Scientist: The target is a PhoP regulatory network protein domain-containing protein from Desulfonema, possibly a single domain of it: MIIINSKPIGKGIERECYIHPMESNKIIKISSLAPNIQSKREISYYKKLQKRKKMKWNHIPKFYGEVSTNLGAGFITELILDFDGKISKHFSLYIKQNGISVYSKQLEELKNYFINEKVIFNYDMSPKNLLLRRTNESESELVLIDGLGDIVFIEMLNYFKYFLKNKILRRWSRFEQNMYLDYG

The starting minibinder is: MTKEERIAKLKEAIKAVEAAEKIVKELGLDFSKDPAYRAIIDGHIINLEKDPDDPSGVAVIILDKKGELLVDMSLSDALKFIKKMLEEAENE

Structure prediction before any mutation:
Amino acid sequence: MIIINSKPIGKGIERECYIHPMESNKIIKISSLAPNIQSKREISYYKKLQKRKKMKWNHIPKFYGEVSTNLGAGFITELILDFDGKISKHFSLYIKQNGISVYSKQLEELKNYFINEKVIFNYDMSPKNLLLRRTNESESELVLIDGLGDIVFIEMLNYFKYFLKNKILRRWSRFEQNMYLDYG
Amino acid sequence: MTKEERIAKLKEAIKAVEAAEKIVKELGLDFSKDPAYRAIIDGHIINLEKDPDDPSGVAVIILDKKGELLVDMSLSDALKFIKKMLEEAENE
Repeated sequence: MIIINSKPIGKGIERECYIHPMESNKIIKISSLAPNIQSKREISYYKKLQKRKKMKWNHIPKFYGEVSTNLGAGFITELILDFDGKISKHFSLYIKQNGISVYSKQLEELKNYFINEKVIFNYDMSPKNLLLRRTNESESELVLIDGLGDIVFIEMLNYFKYFLKNKILRRWSRFEQNMYLDYG
Repeated sequence: MTKEERIAKLKEAIKAVEAAEKIVKELGLDFSKDPAYRAIIDGHIINLEKDPDDPSGVAVIILDKKGELLVDMSLSDALKFIKKMLEEAENE
């Protein structure tokens, strides 16, 4: 059992995020609500992705499994850091400061990642679910830290890959439209 | 979730999709003029959205009374798929 004595570095409606007390490049996500079907489905999806032979982890954090803590059950992922070691900031902050068009390259790369790697994200994904990881002084990439997977009751599984691509494209279009409405 | 709860939820999904199909048919919705329509029926939020990559395609997105995502798929496939799921669940 891991003992957490620190304050959370992020807090949402359903989960809190803590820096791992023994491994400074990892975080522990702890569910604050029960039952937490969304967390169970997200963990299951991470496990499914881990089983892929050629999984790319450059746009989602690496998954290190479930854990028990003094604050409850949780799971461990990569802590997303900039090249200078600082914790990467939410994409929503960057687009508020600089506008959306500045990040058109990073957005296109993220879109292509979801399509090419067949990675689904929740229907209500937003810029608050993304971090901008600065990889050097002039380059950056987007990382989806919350809302990975498909938490719909009527699952259209990966049984038909064509249907998955269309679902990704519809959800990306919804994400884009809402991003421009909220931040544009 | 129990077998009975799953069957009840599948039946709930079927009724919601049937309501969505009825809306499209009876109101003659024109997705070329408006790419999205929204209705609330029996506490369910029903969104109908034009598929951006298929000019004849329409998606149905349904939130249940608790606000949880119940259905998100092509409207034309939804009833056949969910009814097959129900049949399989009843025969377990």

Colleague: All structures and binding outcomes here are computed, and none has been checked by experiment.

Scientist: What do the binder replacements L69I and D72K do? Loop residue L69 contacts target Y123 and V152 and pairs with F153's backbone. On strand 4, D72 forms salt bridges with target R170 and R171 and a backbone hydrogen bond with K167.

Colleague: They are predicted to weaken binding, and no reliable complex emerges. Lysine may repel the arginines, though L69I could contribute. The starting design remains the baseline.

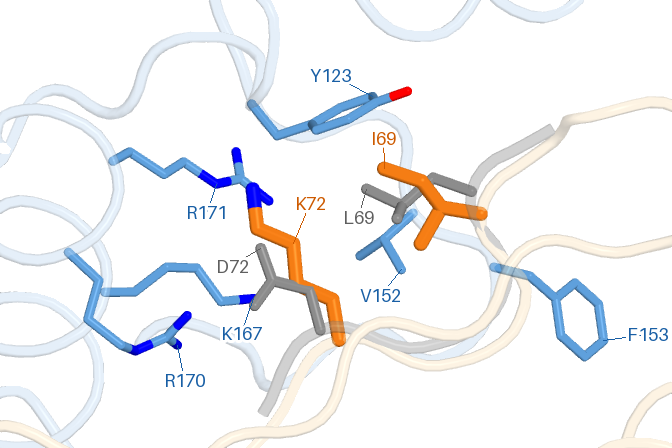
D72K and L69I overlaid on the baseline pose near target Y123, F153, R170 and R171, with old side chains gray, new ones orange and target residues blue. Each close-up shows one of several predicted models, with close polar atoms joined by dashes; a bond that most other predictions lack is treated as absent in the text.

Scientist: And V71E, on strand 4? The valine grazes target V152 and I154.

Colleague: Predicted affinity decreases, and the pose is uncertain. A charge probably sits poorly beside those hydrophobic residues, so valine stays.

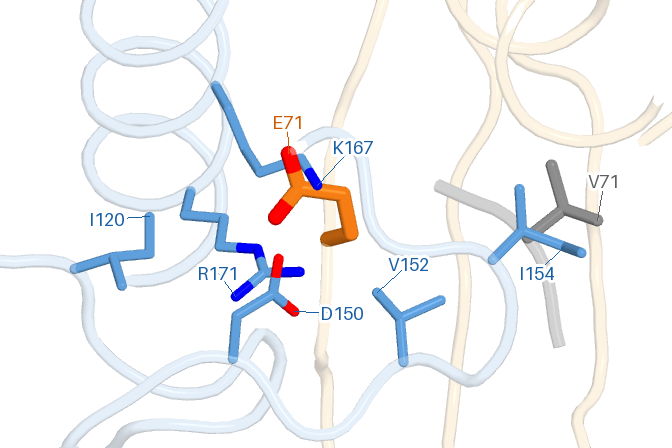
V71E overlaid on the baseline pose near target V152 and I154.

Scientist: How about I61V, L63H and S74K? On strand 3, I61 brushes target R170 and L63 brushes Y123. S74, on strand 4, has no lasting contact.

Colleague: This candidate is predicted to strengthen binding and becomes the baseline. V61 and H63 both pack against target Y123, while K74 stays unengaged. Binder E49 gains a hydrogen bond to Y123 and a salt bridge to R170, and binder D51 bonds to target N166, although M73 and F81 each lose a contact. A snugger fit around Y123 may explain the gain, but no single replacement can be credited.

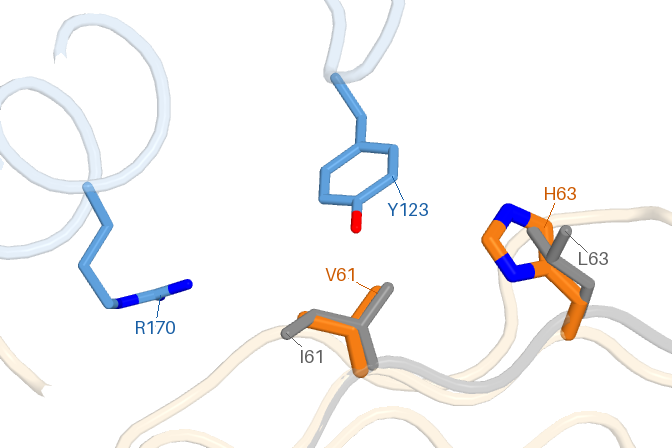
I61V and L63H with target Y123 and R170.

Scientist: What about L27D, V61I and L69I? L27, in helix 1, has no stable target contact. V61 touches target Y123, while L69 touches I151 and V152 and bonds to F153.

Colleague: Predicted affinity decreases sharply, so the baseline stands. I61 and I69 both touch Y123, and the F153 bond survives. However, binder E49 trades target R170 for R174, and D72 loses its K167 bond. The interface may shift, or aspartate may destabilize the helix.

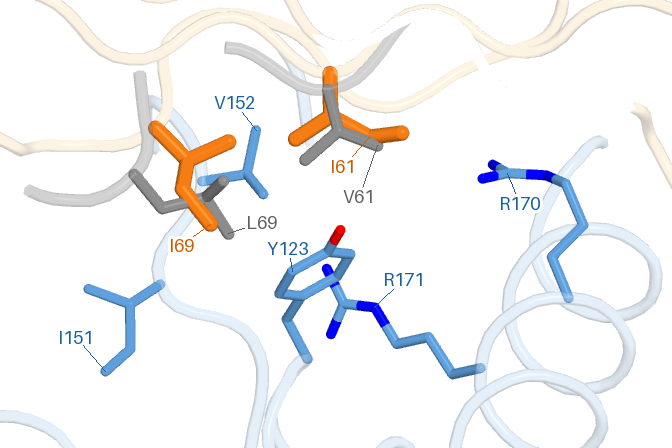
L69I and V61I with target Y123, I151, V152 and R170.

Scientist: Suppose we take E49H and F81Y. E49, on strand 2, holds target Y123 and R170. F81, in helix 2, rests against target M156.

Colleague: The pair is predicted to be very harmful and is dropped. No convincing pose forms, perhaps because the salt bridge goes, though tyrosine's hydroxyl may also fit badly.

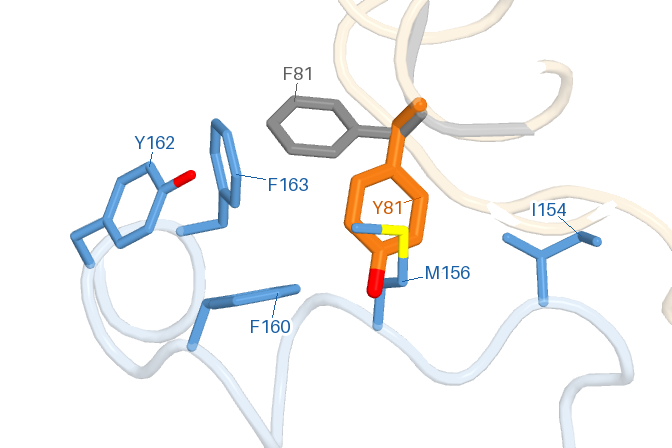
F81Y overlaid on the baseline pose near target I154, M156 and F163.

Scientist: And A36P, in strand 1? The alanine makes no persistent target contact.

Colleague: It is predicted to weaken binding greatly, leaving no trustworthy pose. Proline lacks a backbone NH and could disrupt the binder's sheet. Alanine stays.

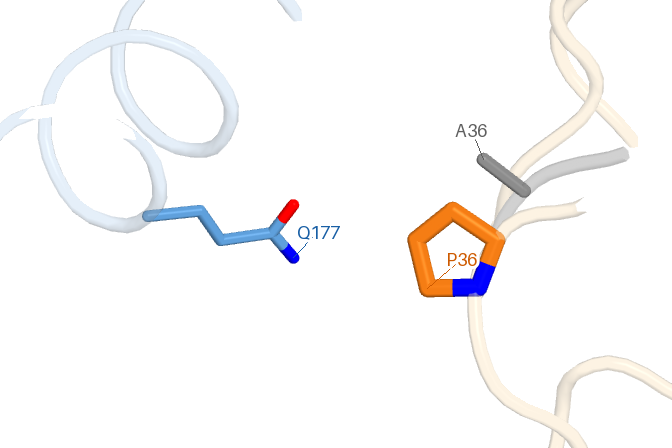
A36P with target Q177.

Scientist: What of P35N and I45V? Loop residue P35 skims target Q177, and I45, on strand 2, has no regular contact.

Colleague: Predicted affinity increases, and both carry forward. Their own contacts are unchanged, but binder P52 and D53 now pack against target N166, with D53 also hydrogen bonding to it. The effect is probably indirect.

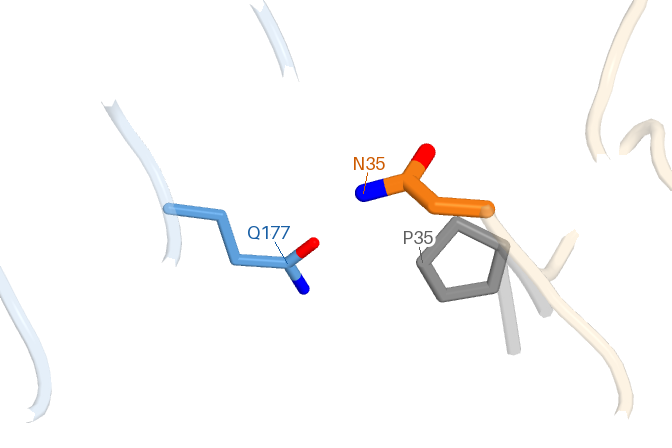
P35N with target Q177.

Scientist: How do K9I, E49S and F81Q fare? K9, in helix 1, lies against target F153. E49 holds Y123 and R170, and F81 contacts M156 and Y159.

Colleague: They are predicted to be severely harmful, and none is kept. The model finds no dependable complex. Serine gives up a charge and glutamine an aromatic surface, either of which might be responsible.

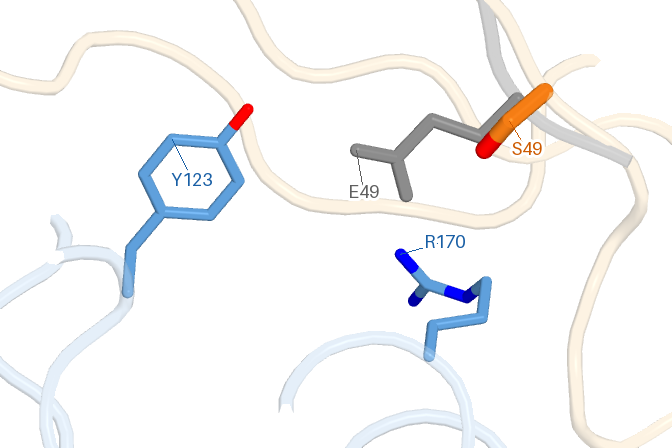
E49S overlaid on the baseline pose near target Y123 and R170.

Scientist: Consider R6Q, L69Y and L70N. R6, in helix 1, grazes target F153. L69 contacts V152 and bonds to F153, while L70, on strand 4, packs against F153 and pairs with I154's backbone.

Colleague: Predicted affinity decreases steeply, with no settled pose, so the baseline holds. A bulky ring and a polar amide may upset this hydrophobic, backbone-paired stretch.

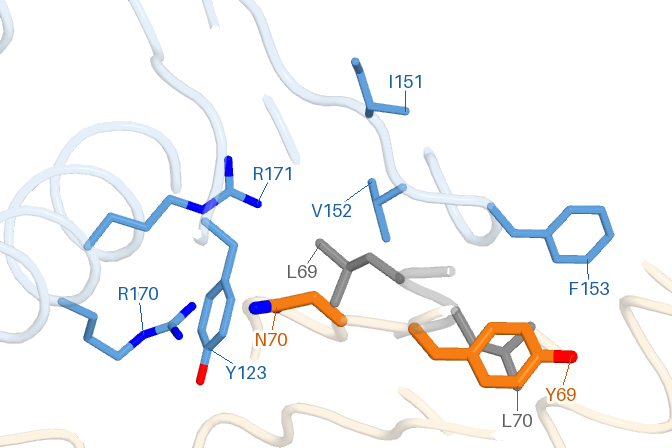
L69Y and L70N overlaid on the baseline pose near target Y123, V152 and F153.

Scientist: And D34N alone? That loop aspartate has no consistent target contact.

Colleague: It is predicted to be helpful and joins the baseline. Asparagine makes no lasting contact either, and binder D72 loses its backbone bond to target K167. The contacts don't explain the gain.

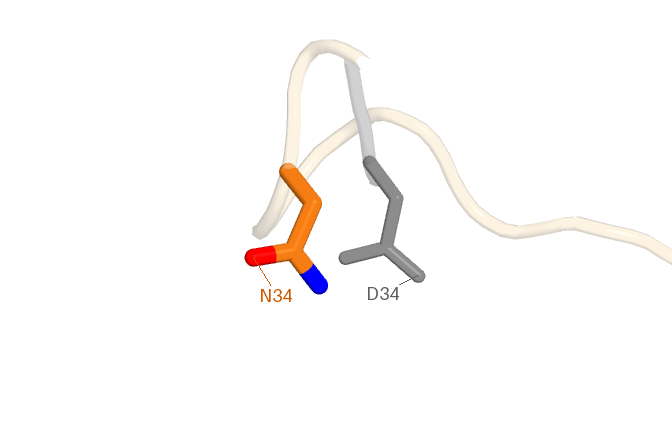
D34N, with no target residue near enough to draw.

Scientist: What happens with E49R and L70I? E49 still engages target Y123 and R170, and L70 engages F153 and I154.

Colleague: Together they are predicted to weaken binding drastically, and both are set aside. The pose is unreliable. Placing arginine opposite target R170 is a plausible cause, but this pair cannot establish that.

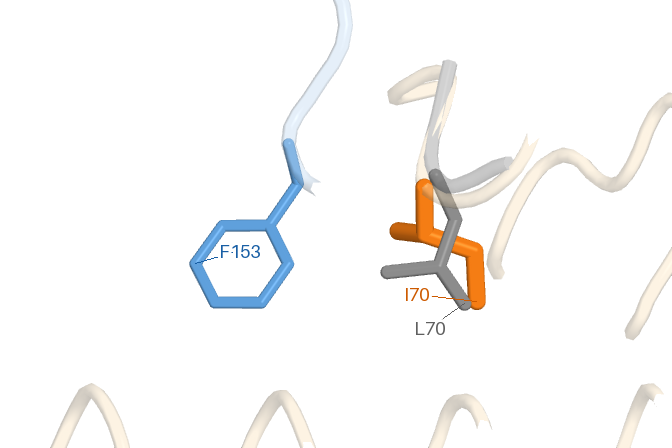
L70I overlaid on the baseline pose near target F153.

Scientist: How about E49P, D53E and K74E? E49 has those same partners, loop residue D53 hydrogen bonds to target N166, and K74 has no stable contact.

Colleague: Predicted affinity decreases, leaving the baseline unchanged. P49 makes no lasting contact, E53 moves to target L169, and binder D51 and P52 let go of N166. E74 packs against target F163 and forms a salt bridge with R170, and binder D72 regains its K167 bond. That substitute salt bridge may help preserve a pose without repaying the losses.

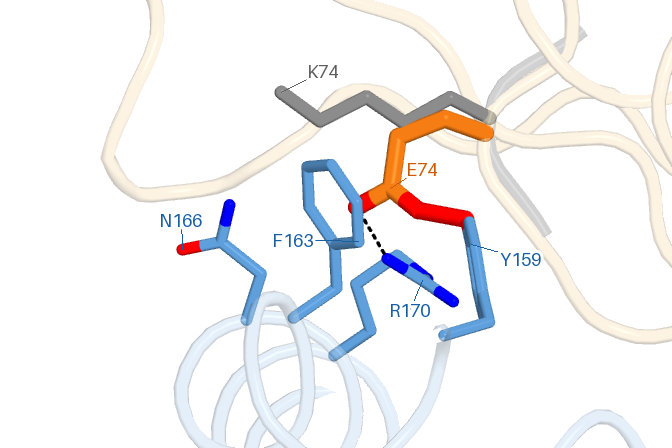
K74E with target Y159, F163, N166 and R170.

Scientist: And L70I by itself, where leucine meets target F153 and bonds to I154?

Colleague: That is predicted to strengthen binding, so it enters the baseline. The contacts stay the same, but beta-branched isoleucine may favor the strand shape. This points to E49R as the problem in the earlier pair.

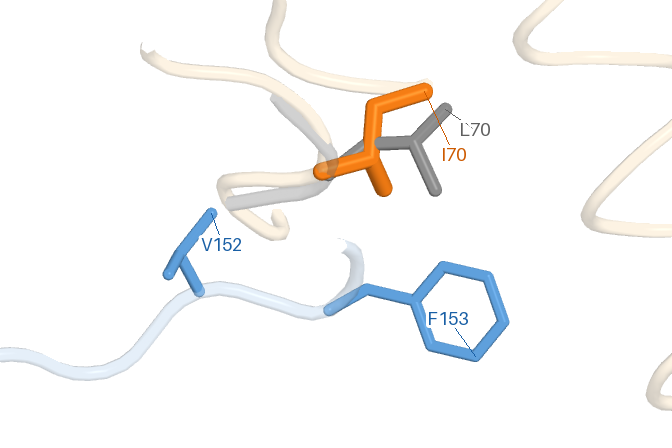
L70I with target V152 and F153.

Scientist: What about V61Y and M85L? V61 sits against target Y123, and M85, in helix 2, against I154.

Colleague: The candidate is predicted to be highly harmful and is discarded. No credible complex appears. Tyrosine may crowd Y123, or leucine may fit I154 less well than flexible methionine.

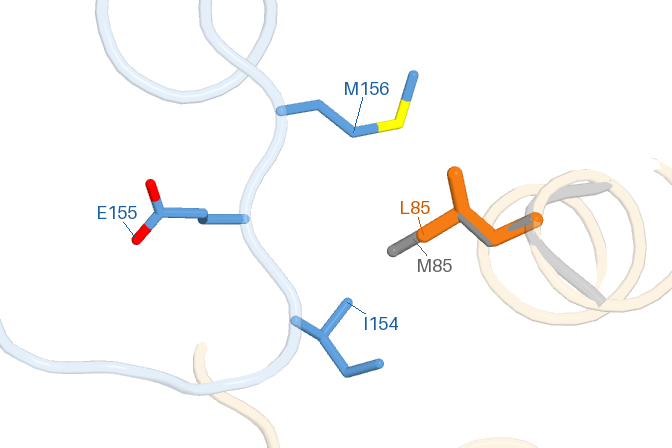
M85L overlaid on the baseline pose near target I154, E155 and M156.

Scientist: And E49M, replacing the glutamate that holds target Y123 and R170?

Colleague: Predicted affinity decreases dramatically, and the pose becomes uncertain. Methionine is similar in size but uncharged, which suggests that the carboxylate itself matters. Glutamate stays.

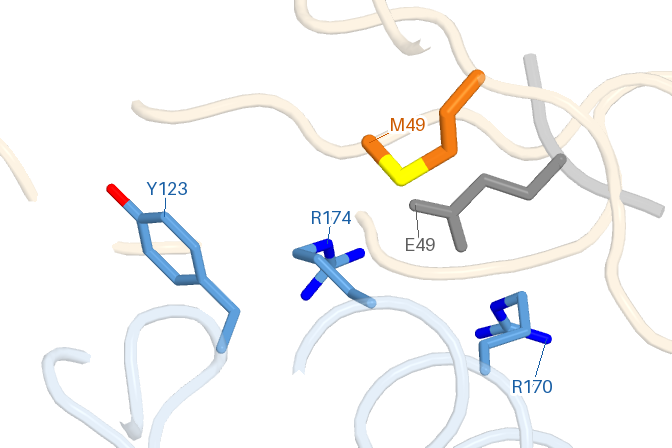
E49M with target Y123, R170 and R174.

Scientist: What do L69M and F81L do? L69 contacts target V152 and bonds to F153, while F81 covers M156 and Y159.

Colleague: They are predicted to weaken binding substantially and are not kept. M69 retains its contacts and adds Y123, but L81 reaches only Y159. Losing the ring's coverage of M156 may matter, though the two effects cannot be separated.

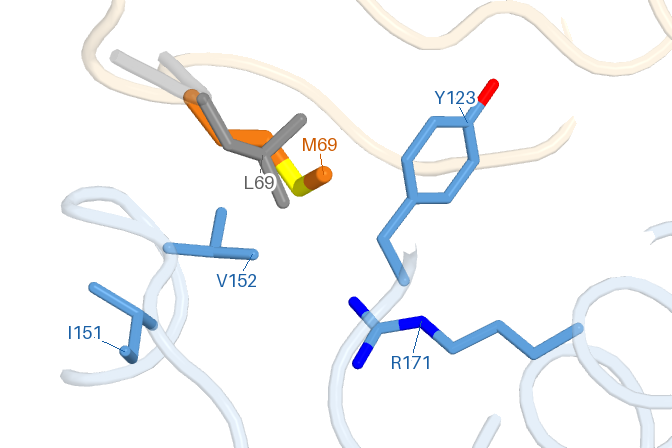
L69M with target Y123, I151, V152 and R171.

Scientist: Which design comes out best?

Colleague: The one carrying D34N, P35N, I45V, I61V, L63H, L70I and S74K. Its modelled interface is confident, and its predicted binding is far better than at the start: MTKEERIAKLKEAIKAVEAAEKIVKELGLDFSKNNAYRAIIDGHVINLEKDPDDPSGVAVVIHDKKGELIVDMKLSDALKFIKKMLEEAENE

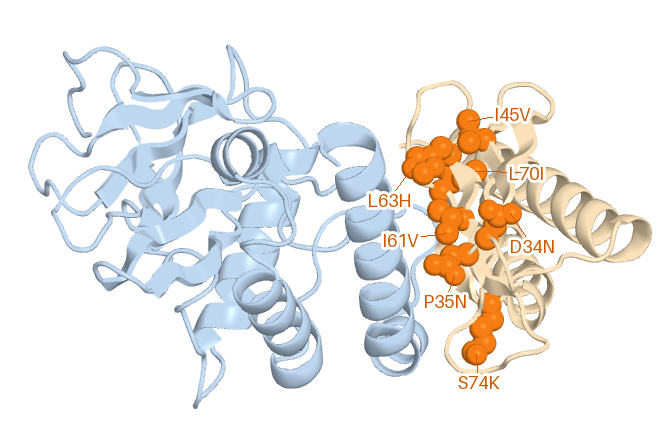
The final complex, with the target pale blue, the binder pale orange and side chains that differ from the start as orange spheres.

Scientist: So what does this target want from a binder?

Colleague: The predictions favor backbone pairing with target F153 and I154 through binder L69 and I70. Binder M1, K9 and L10 surround F153, I82 and M85 cover I154, and F81 meets M156 and Y159. They also favor acids facing the target's arginines: E49 for R170 and Y123, and D72 for R170 and R171. Binder V61 and H63 flank Y123, while D51, P52 and D53 hold target N166.

The computed results argue against replacing E49, putting glutamate at 71 or putting proline at 36. Changes at binder 69, 72 and 81, and larger residues at 61, also look risky, though those appear only in combination.